The target is the ribosomal processing cysteine protease Prp from Agathobacter.

Target sequence: MITVTIYQRCNNQHKEIIGYEMKGHAGYAESGFDIYCSAVSVLAITTANSLEQIAHVSIKEKESDGYLKIQITDEPNEASQILLQSMILGLKGILNDNGKKFLKVNFEEV

Starting antibody Fv, numbered sequentially along each of its chains, VH and VL: VH: QVQLVQSGAEVRKPGASVKVSCKASGDTSIYYTISWVRQAPGQGLEWMGGIFIYFNTENYAQAFQGRVTITANESTSTAYMELSSLRSEDTAIYYCARDRGSSYSFAYWGAGTLVTVSS VL: DIQMTQSPSTLSASIGDRVTITCRASEGIDDDLAWYQQKPGKAPKLLIYKASRLQSGAPSRFSGSGSGTDFTLTISSLQPDDFATYYCQQGYDWPLTFGGGTKLEIK

The two are predicted to dock like this:
């Protein structure tokens, strides 16, 4: 099971996405798991790179085997929110394409 | 200011189906779940299933798998629970509930819909 | 399924008492535990989420503690409004499950 947690912060009745966490069992390579693990990993990594290189926000990254955590450390901007919403749309696509057995997406308010 | 408004009480015969609605209002968030929780007379709370509206992904308790169908209409912010093959032991109050986010702690509850199954 | 065991099932107490209700999960659930109060004829009301965080609008005399498998709800000084049934609920894994409830009665 791959678990993605999206971290939100409430700011004057607006909700901002301030980070995300991906956990997966890297050695759990049953039929079909590899494809979904790769898809989620590409989304998470590309979004992290895009936050820095396209949205120009500072991020804190923690990575290890089967684990990635991304935190926006300065003020989020419109571009960062679009990129994060694009990642969430991709996760929706994976869930709706038989990914429900391999992917769980949580939202957590901090 | 989130409010959950449920459809009215229902009476059904054994073997029939019932469909209960739950309309959410007062919130601009699109990332939430609606769960259905029932309570038989004098009994505790039982989670039946839920739907994550944005993802259109549902989960069911095993006890209800095959008998319950949970759907949603995102444009009207309305969730539906349909329970089929009704038995007398399905007589209960059916609540819809919404979490605080995705922590699955139910901060908002409907008033409940009494479903009575009698012959 | 993660089973939630509440104790006691019924508790008699007096106004002003310190009351403790316990909840045990059959496996580790981190801090994904909520506590609810329910009065007859009404929907449940969220009191505590994430094991220890007080829900907005809940009285400050309510507190929660614990992590992993063992959790407690504490009422520091029992008030007349607190006589109700209390439920714990885990939000860690599917299916979501409730404890059997604790009925808090006068005396």
């Amino acid at each position: 099971m791959i678990t993605v947690t999206i971290y939100q912060r409430c700011n004057n009745q607006h909700k901002e996405i301030i980070g995300y966490e991906m956990k997966g069992h890297a050695g759990y390579a049953e039929s079909g798991f590899d494809i979904y693990c790769s898809a989620v990993s590409v989304l998470a990594i590309t979004t992290a790179n895009s936050l820095e290189q396209i949205a120009h926000v500072s991020i804190k990254e923690k990575e290890s085997d089967g684990y990635l955590k991304i935190q926006i450390t300065d003020e989020p901007n419109e571009a960062s929110q679009i990129l994060l919403q694009s990642m969430i749309l991709g996760l929706k696509g994976i869930l709706n394409d038989n990914g429900k057995k391999f992917l769980k997406v949580n939202f957590e308010e901090v | 200011q989130v409010q959950l408004v449920q459809s009215g009480a229902e009476v059904r015969k054994p073997g029939a189906s019932v469909k209960v609605s739950c309309k959410a209002s007062g919130d601009t968030s699109i990332y939430y779940t609606i769960s259905w929780v029932r309570q038989a007379p004098g009994q505790g709370l039982e989670w039946m299933g839920g739907i994550f509206i944005y993802f259109n992904t549902e989960n069911y308790a095993q006890a209800f798998q095959g008998r319950v169908t949970i759907t949603a209409n995102e444009s009207t912010s309305t969730a539906y629970m349909e329970l089929s093959s009704l038995r007398s032991e399905d007589t209960a109050i059916y609540y819809c509930a919404r979490d605080r986010g995705s922590s699955y702690s139910f901060a908002y509850w409907g008033a409940g819909t009494l479903v009575t199954v009698s012959s | 399924d993660i089973q939630m065991t509440q104790s006691p099932s019924t508790l008699s107490a007096s106004i002003g008492d310190r009351v403790t209700i316990t909840c045990r999960a059959s496996e580790g659930i981190d801090d994904d535990l909520a506590w609810y109060q329910q009065k007859p004829g009404k929907a449940p009301k969220l009191l505590i989420y994430k094991a220890s965080r007080l829900q907005s609008g809940a009285p400050s005399r309510f507190s929660g503690s614990g992590s992993g498998t063992d959790f407690t709800l504490t009422i520091s000084s029992l008030q007349p409004d607190d006589f109700a049934t209390y439920y714990c609920q885990q939000g860690y894994d599917w299916p979501l499950t409730f404890g059997g409830g604790t009925k808090l009665e006068i005396k």

Every structure and binding effect described here is a computational prediction, not a measurement.

## Design 1: VH Ser105Arg

Ser105Arg, in CDR-H3, is predicted to be advantageous. The serine has no consistent contact with the target, whereas arginine forms a salt bridge with target Glu108. Its length and positive charge probably let it reach this acidic strand, and the edit is carried forward.

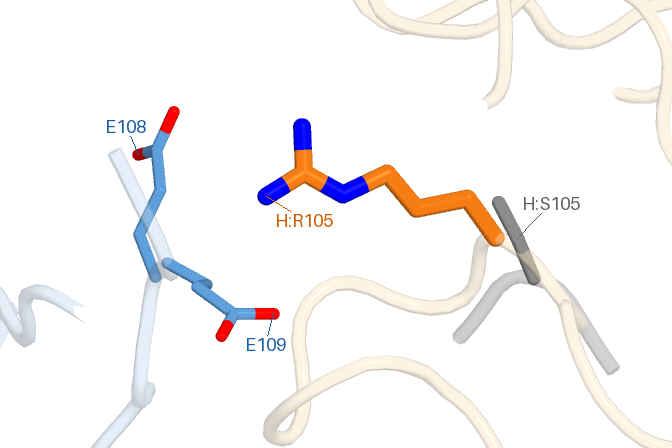
VH Ser105Arg with target Glu108 and Glu109, showing the old side chain in gray, the new in orange and target residues in blue. Here and below, any dashes link polar atoms that lie close in one sampled model; the text follows the consensus of the predictions, so the two can differ.

## Design 2: VH Phe55Thr

With Phe55Thr in CDR-H2, predicted affinity decreases sharply. Phenylalanine lies against target Ile88, Lys92, Leu95, Val105 and Phe107, a largely hydrophobic patch spanning helix and strand. The variant cannot be placed reliably, perhaps because threonine is too small and polar to cover this surface.

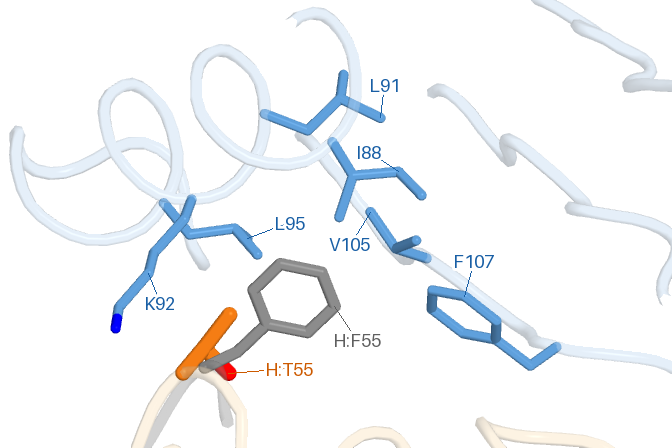
VH Phe55Thr overlaid on the earlier pose, with target Ile88, Leu91, Lys92, Leu95, Val105 and Phe107.

## Design 3: VH Ser102Asn

The CDR-H3 edit Ser102Asn is predicted to be tolerated, with little change. Serine hydrogen-bonds to the backbone of target Phe107. Asparagine bonds to the backbones of target Val105 and Phe107 and rests against Asn106, while VH Glu74 gains a salt bridge with target Lys92. The added contacts bring no evident benefit, and serine stays.

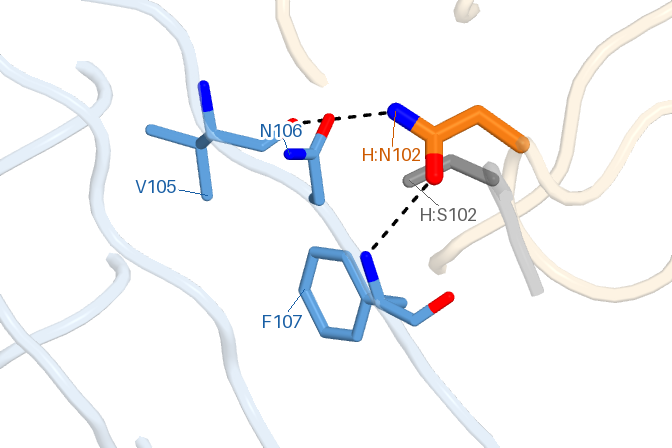
VH Ser102Asn with target Val105, Asn106 and Phe107.

## Design 4: VH Tyr54Trp/Tyr104Asp

Tyr54Trp/Tyr104Asp gives a much poorer predicted binder, with no dependable pose. Before the edits, Tyr54 in CDR-H2 sits against target Ile88 and Lys92, with a backbone hydrogen bond to the latter, while Tyr104 in CDR-H3 only grazes target Lys104. Either the bulkier ring or the new charge could be responsible.

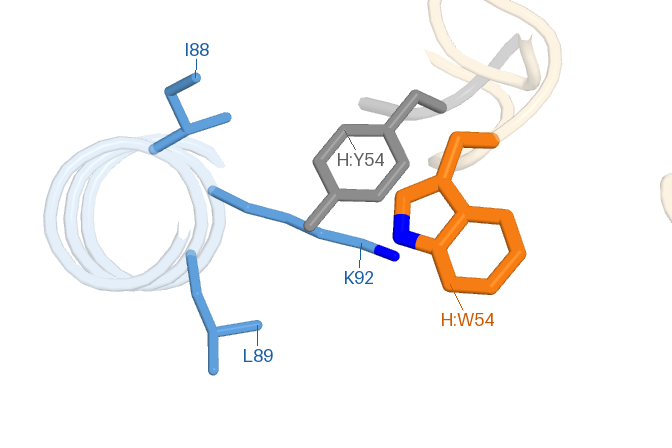
VH Tyr54Trp overlaid on the earlier pose, with target Ile88, Leu89 and Lys92.

## Design 5: VH Asn56Asp

Predicted affinity is essentially unchanged by Asn56Asp in CDR-H2. Both residues make a backbone hydrogen bond to target Lys100, a contact apparently indifferent to whether the side chain is an amide or an acid. The edit is not kept.

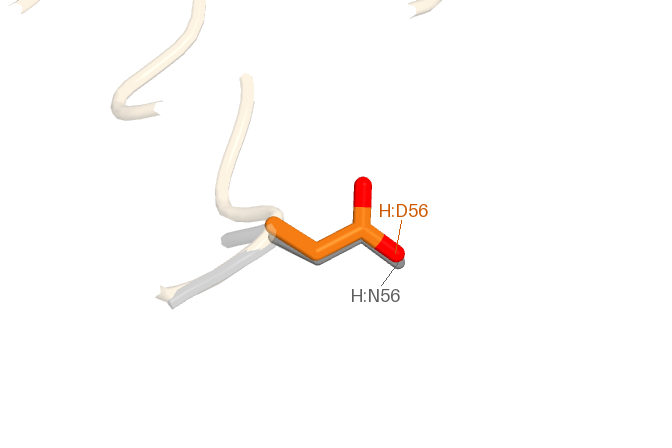
VH Asn56Asp, with no target residue near enough to draw.

## Design 6: VH Arg100Asp

Arg100Asp reverses a charge in CDR-H3 and is predicted to bind about as well as the best design so far. The salt bridge to target Glu109 disappears, and aspartate merely brushes target Phe107. The binder adopts a different pose, which may offset the lost pairing. Arginine is retained.

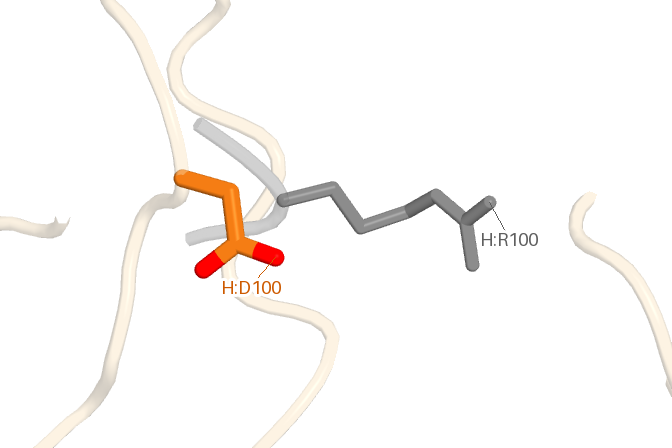
VH Arg100Asp, with the old binder overlaid on the new pose.

## Design 7: VH Ser29Tyr

Ser29Tyr, in CDR-H1, brings a predicted gain. Serine contacts target Lys15; tyrosine keeps that contact and also lies against target Gln8 and hydrogen-bonds to it, suggesting that a long side chain with a polar tip suits this spot. Framework residue VH Glu74 also pairs with target Lys92, though it does so without a gain in design 3. The edit joins Ser105Arg in the best design so far.

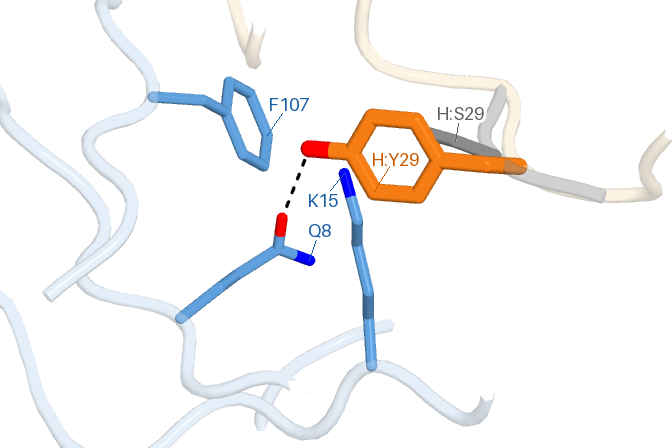
VH Ser29Tyr with target Gln8, Lys15 and Phe107.

## Design 8: VH Tyr31His

Tyr31His, also in CDR-H1, is predicted to be highly damaging. Tyrosine nestles against target Ile88 and Phe107, and the smaller, more polar histidine may cover them poorly. The variant's pose is too uncertain to confirm this.

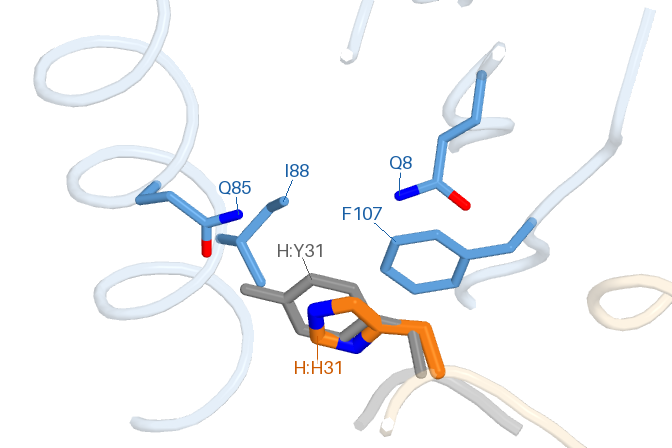
VH Tyr31His with target Gln8, Gln85, Ile88 and Phe107.

## Design 9: VH Tyr54Glu

A large predicted loss follows Tyr54Glu. Glutamate could in principle pair with target Lys92, but no reliable pose emerges. The tyrosine ring's fit against target Ile88 and Lys92 seems to matter more than a complementary charge.

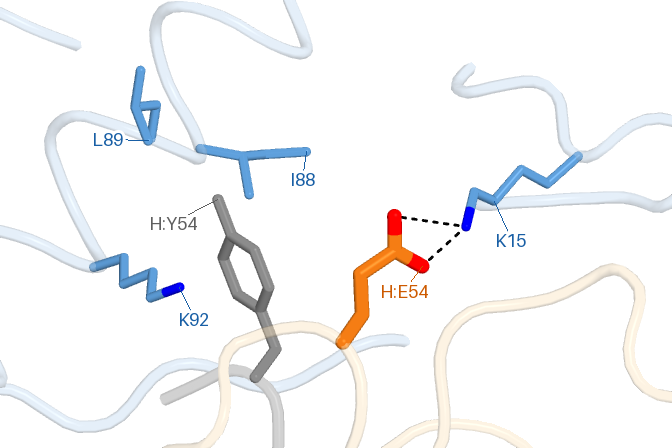
VH Tyr54Glu with target Lys15, Ile88, Leu89 and Lys92.

## Design 10: VH Tyr104Phe

The Tyr104Phe design, lacking one hydroxyl in CDR-H3, is predicted to bind worse. Neither ring holds a steady target contact in this background, and VH Arg105 even gains a salt bridge with target Glu109. The contacts do not explain the loss.

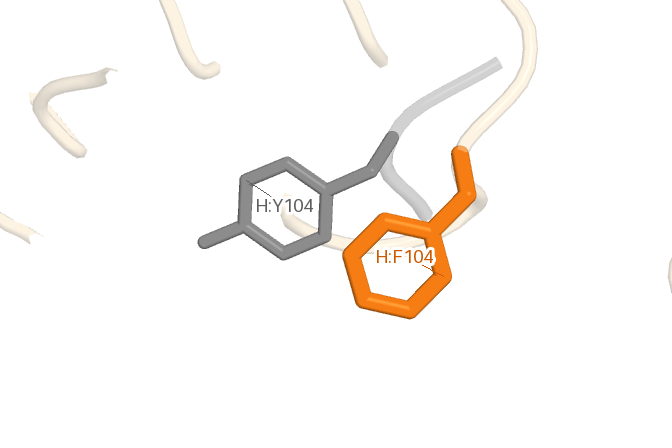
VH Tyr104Phe, with no target residue near enough to draw.

## Design 11: VH Tyr54Asp

Tyr54Asp is predicted to bind far worse. Like glutamate, aspartate leaves the binder without a trustworthy pose. A short, charged side chain is probably a poor substitute for a ring lying across target Ile88 and Lys92.

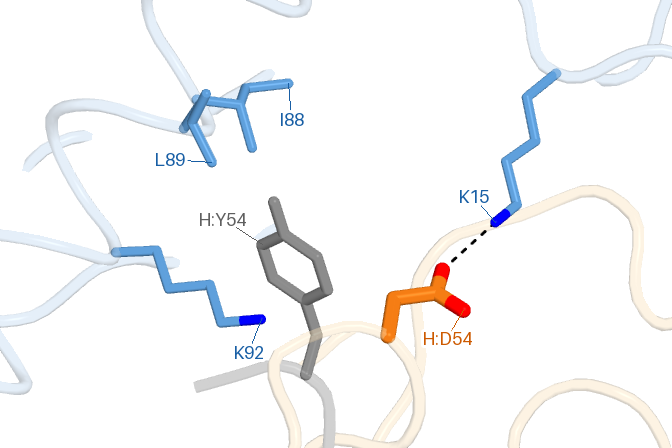
VH Tyr54Asp with target Lys15, Ile88, Leu89 and Lys92.

## Design 12: VH Phe52Met/VL Tyr92Gly

Together, VH Phe52Met/VL Tyr92Gly give a better predicted binder. In CDR-H2, methionine rests on target Phe107 as phenylalanine does, while in CDR-L3 neither tyrosine nor glycine consistently touches the target. Flexible methionine might fit more closely, or glycine might act indirectly, but the contacts do not explain the gain and neither edit is tried alone. Both are carried forward.

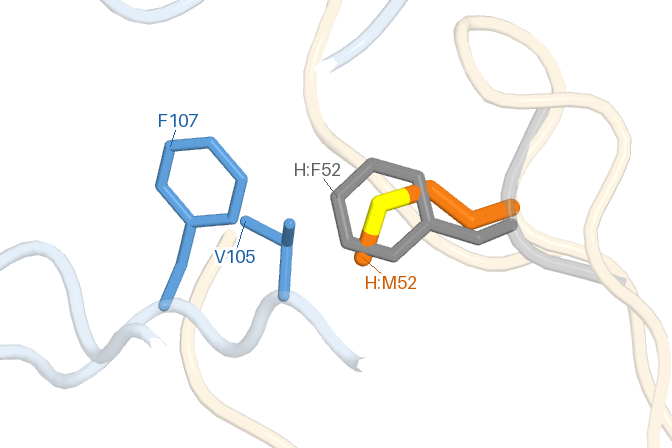
VH Phe52Met with target Val105 and Phe107.

## Design 13: VH Phe55Glu

Phe55Glu is predicted to be severely damaging, and the variant's position on the target is unresolved. Burying a carboxylate where the ring meets target Ile88, Leu95, Val105 and Phe107 would probably be costly, even with Lys92 nearby. As with threonine, the result suggests a need for nonpolar bulk.

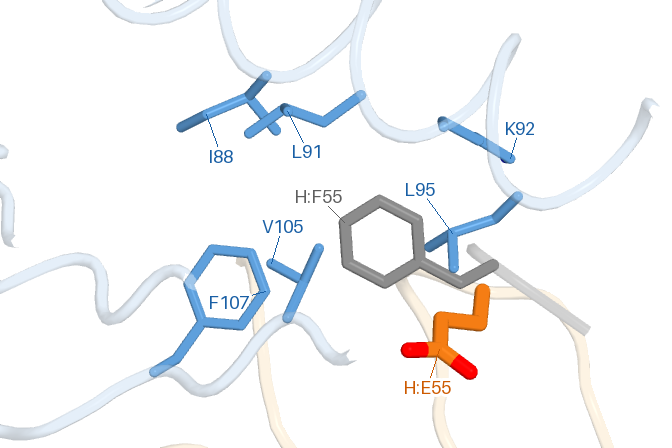
VH Phe55Glu with target Ile88, Leu91, Lys92, Leu95, Val105 and Phe107.

## Design 14: VH Tyr29Ser

Tyr29Ser restores the starting residue, and predicted affinity decreases greatly. Serine still touches target Lys15 but loses both the hydrogen bond and the packing with Gln8. The salt bridge from VH Glu74 to target Lys92 and the backbone hydrogen bond from VH Arg100 to target Lys15 also vanish, so tyrosine may steady the wider interface.

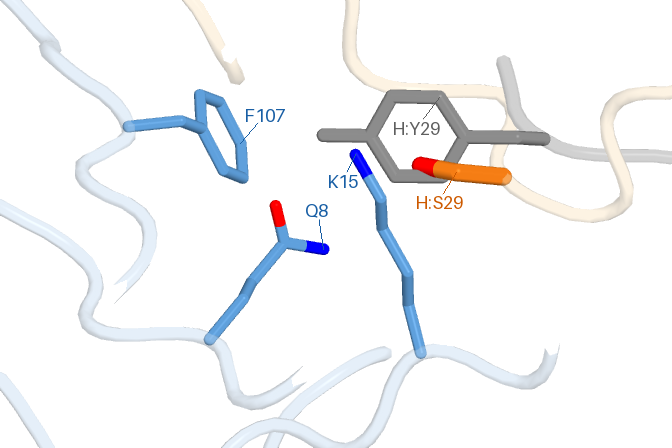
VH Tyr29Ser with target Gln8, Lys15 and Phe107.

## Design 15: VH Ser102Tyr

Ser102Tyr makes a far poorer predicted binder. In the best design so far, serine only skims target Phe107, Glu108 and Glu109; with tyrosine, no convincing pose is found. Since asparagine is tolerated earlier, the space beside this strand may admit a modest side chain but not a large ring.

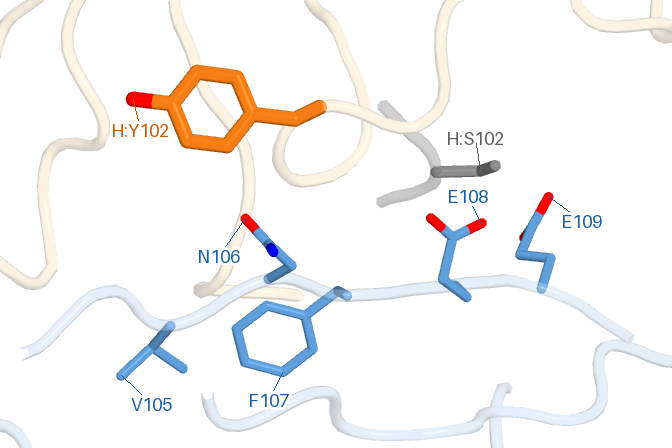
VH Ser102Tyr overlaid on the earlier pose, with target Val105 through Glu109.

## Design 16: VH Arg105His

Arg105His causes a large predicted loss. Arginine here pairs with target Glu109, whereas histidine, shorter and mostly uncharged, finds no steady partner. The pose also shifts: VH Tyr29 leaves target Gln8 and Lys15, VH Thr28 meets Lys15, and VH Tyr32 engages target Gln8 and Phe107. The salt bridge may therefore help orient the binder.

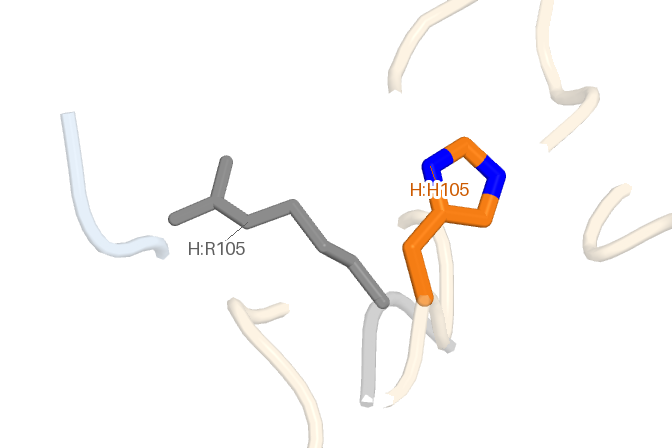
VH Arg105His, with the old binder overlaid on the new pose.

## The final design

Design 12 is the best overall, carrying VH Ser29Tyr/Phe52Met/Ser105Arg and VL Tyr92Gly. It is predicted to bind far better than the starting Fv, and its interface is modelled with moderate confidence.

Final sequence: VH: QVQLVQSGAEVRKPGASVKVSCKASGDTYIYYTISWVRQAPGQGLEWMGGIMIYFNTENYAQAFQGRVTITANESTSTAYMELSSLRSEDTAIYYCARDRGSSYRFAYWGAGTLVTVSS VL: DIQMTQSPSTLSASIGDRVTITCRASEGIDDDLAWYQQKPGKAPKLLIYKASRLQSGAPSRFSGSGSGTDFTLTISSLQPDDFATYYCQQGGDWPLTFGGGTKLEIK

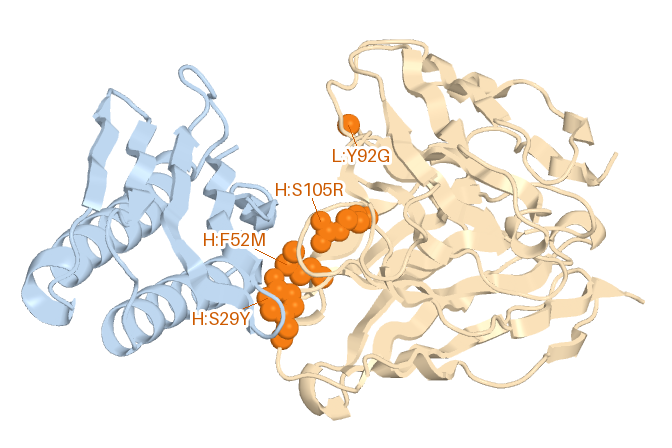
The final complex, with the target pale blue, the binder pale orange and side chains that differ from the start as orange spheres.

## What Prp wants from a binder

The predictions favor a hydrophobic core supplied by VH, with Tyr31, Tyr54 and Phe55 covering the surface formed by target Ile88, Lys92, Leu95, Val105 and Phe107. Methionine or phenylalanine at VH 52 adds contact with Phe107, although methionine's advantage is seen only alongside VL Gly92. Around this core, they favor tyrosine at VH 29 to reach target Gln8, arginine at VH 105 to pair with target Glu108 or Glu109, and a small polar residue at VH 102. VH 56 and 100 each tolerate aspartate.

They disfavor acids at VH 54 or 55 despite the nearby target lysine, as well as VH Thr55, His31, His105, Ser29 and a bulky Tyr102. They also favor keeping VH Tyr104, for reasons the contacts do not reveal.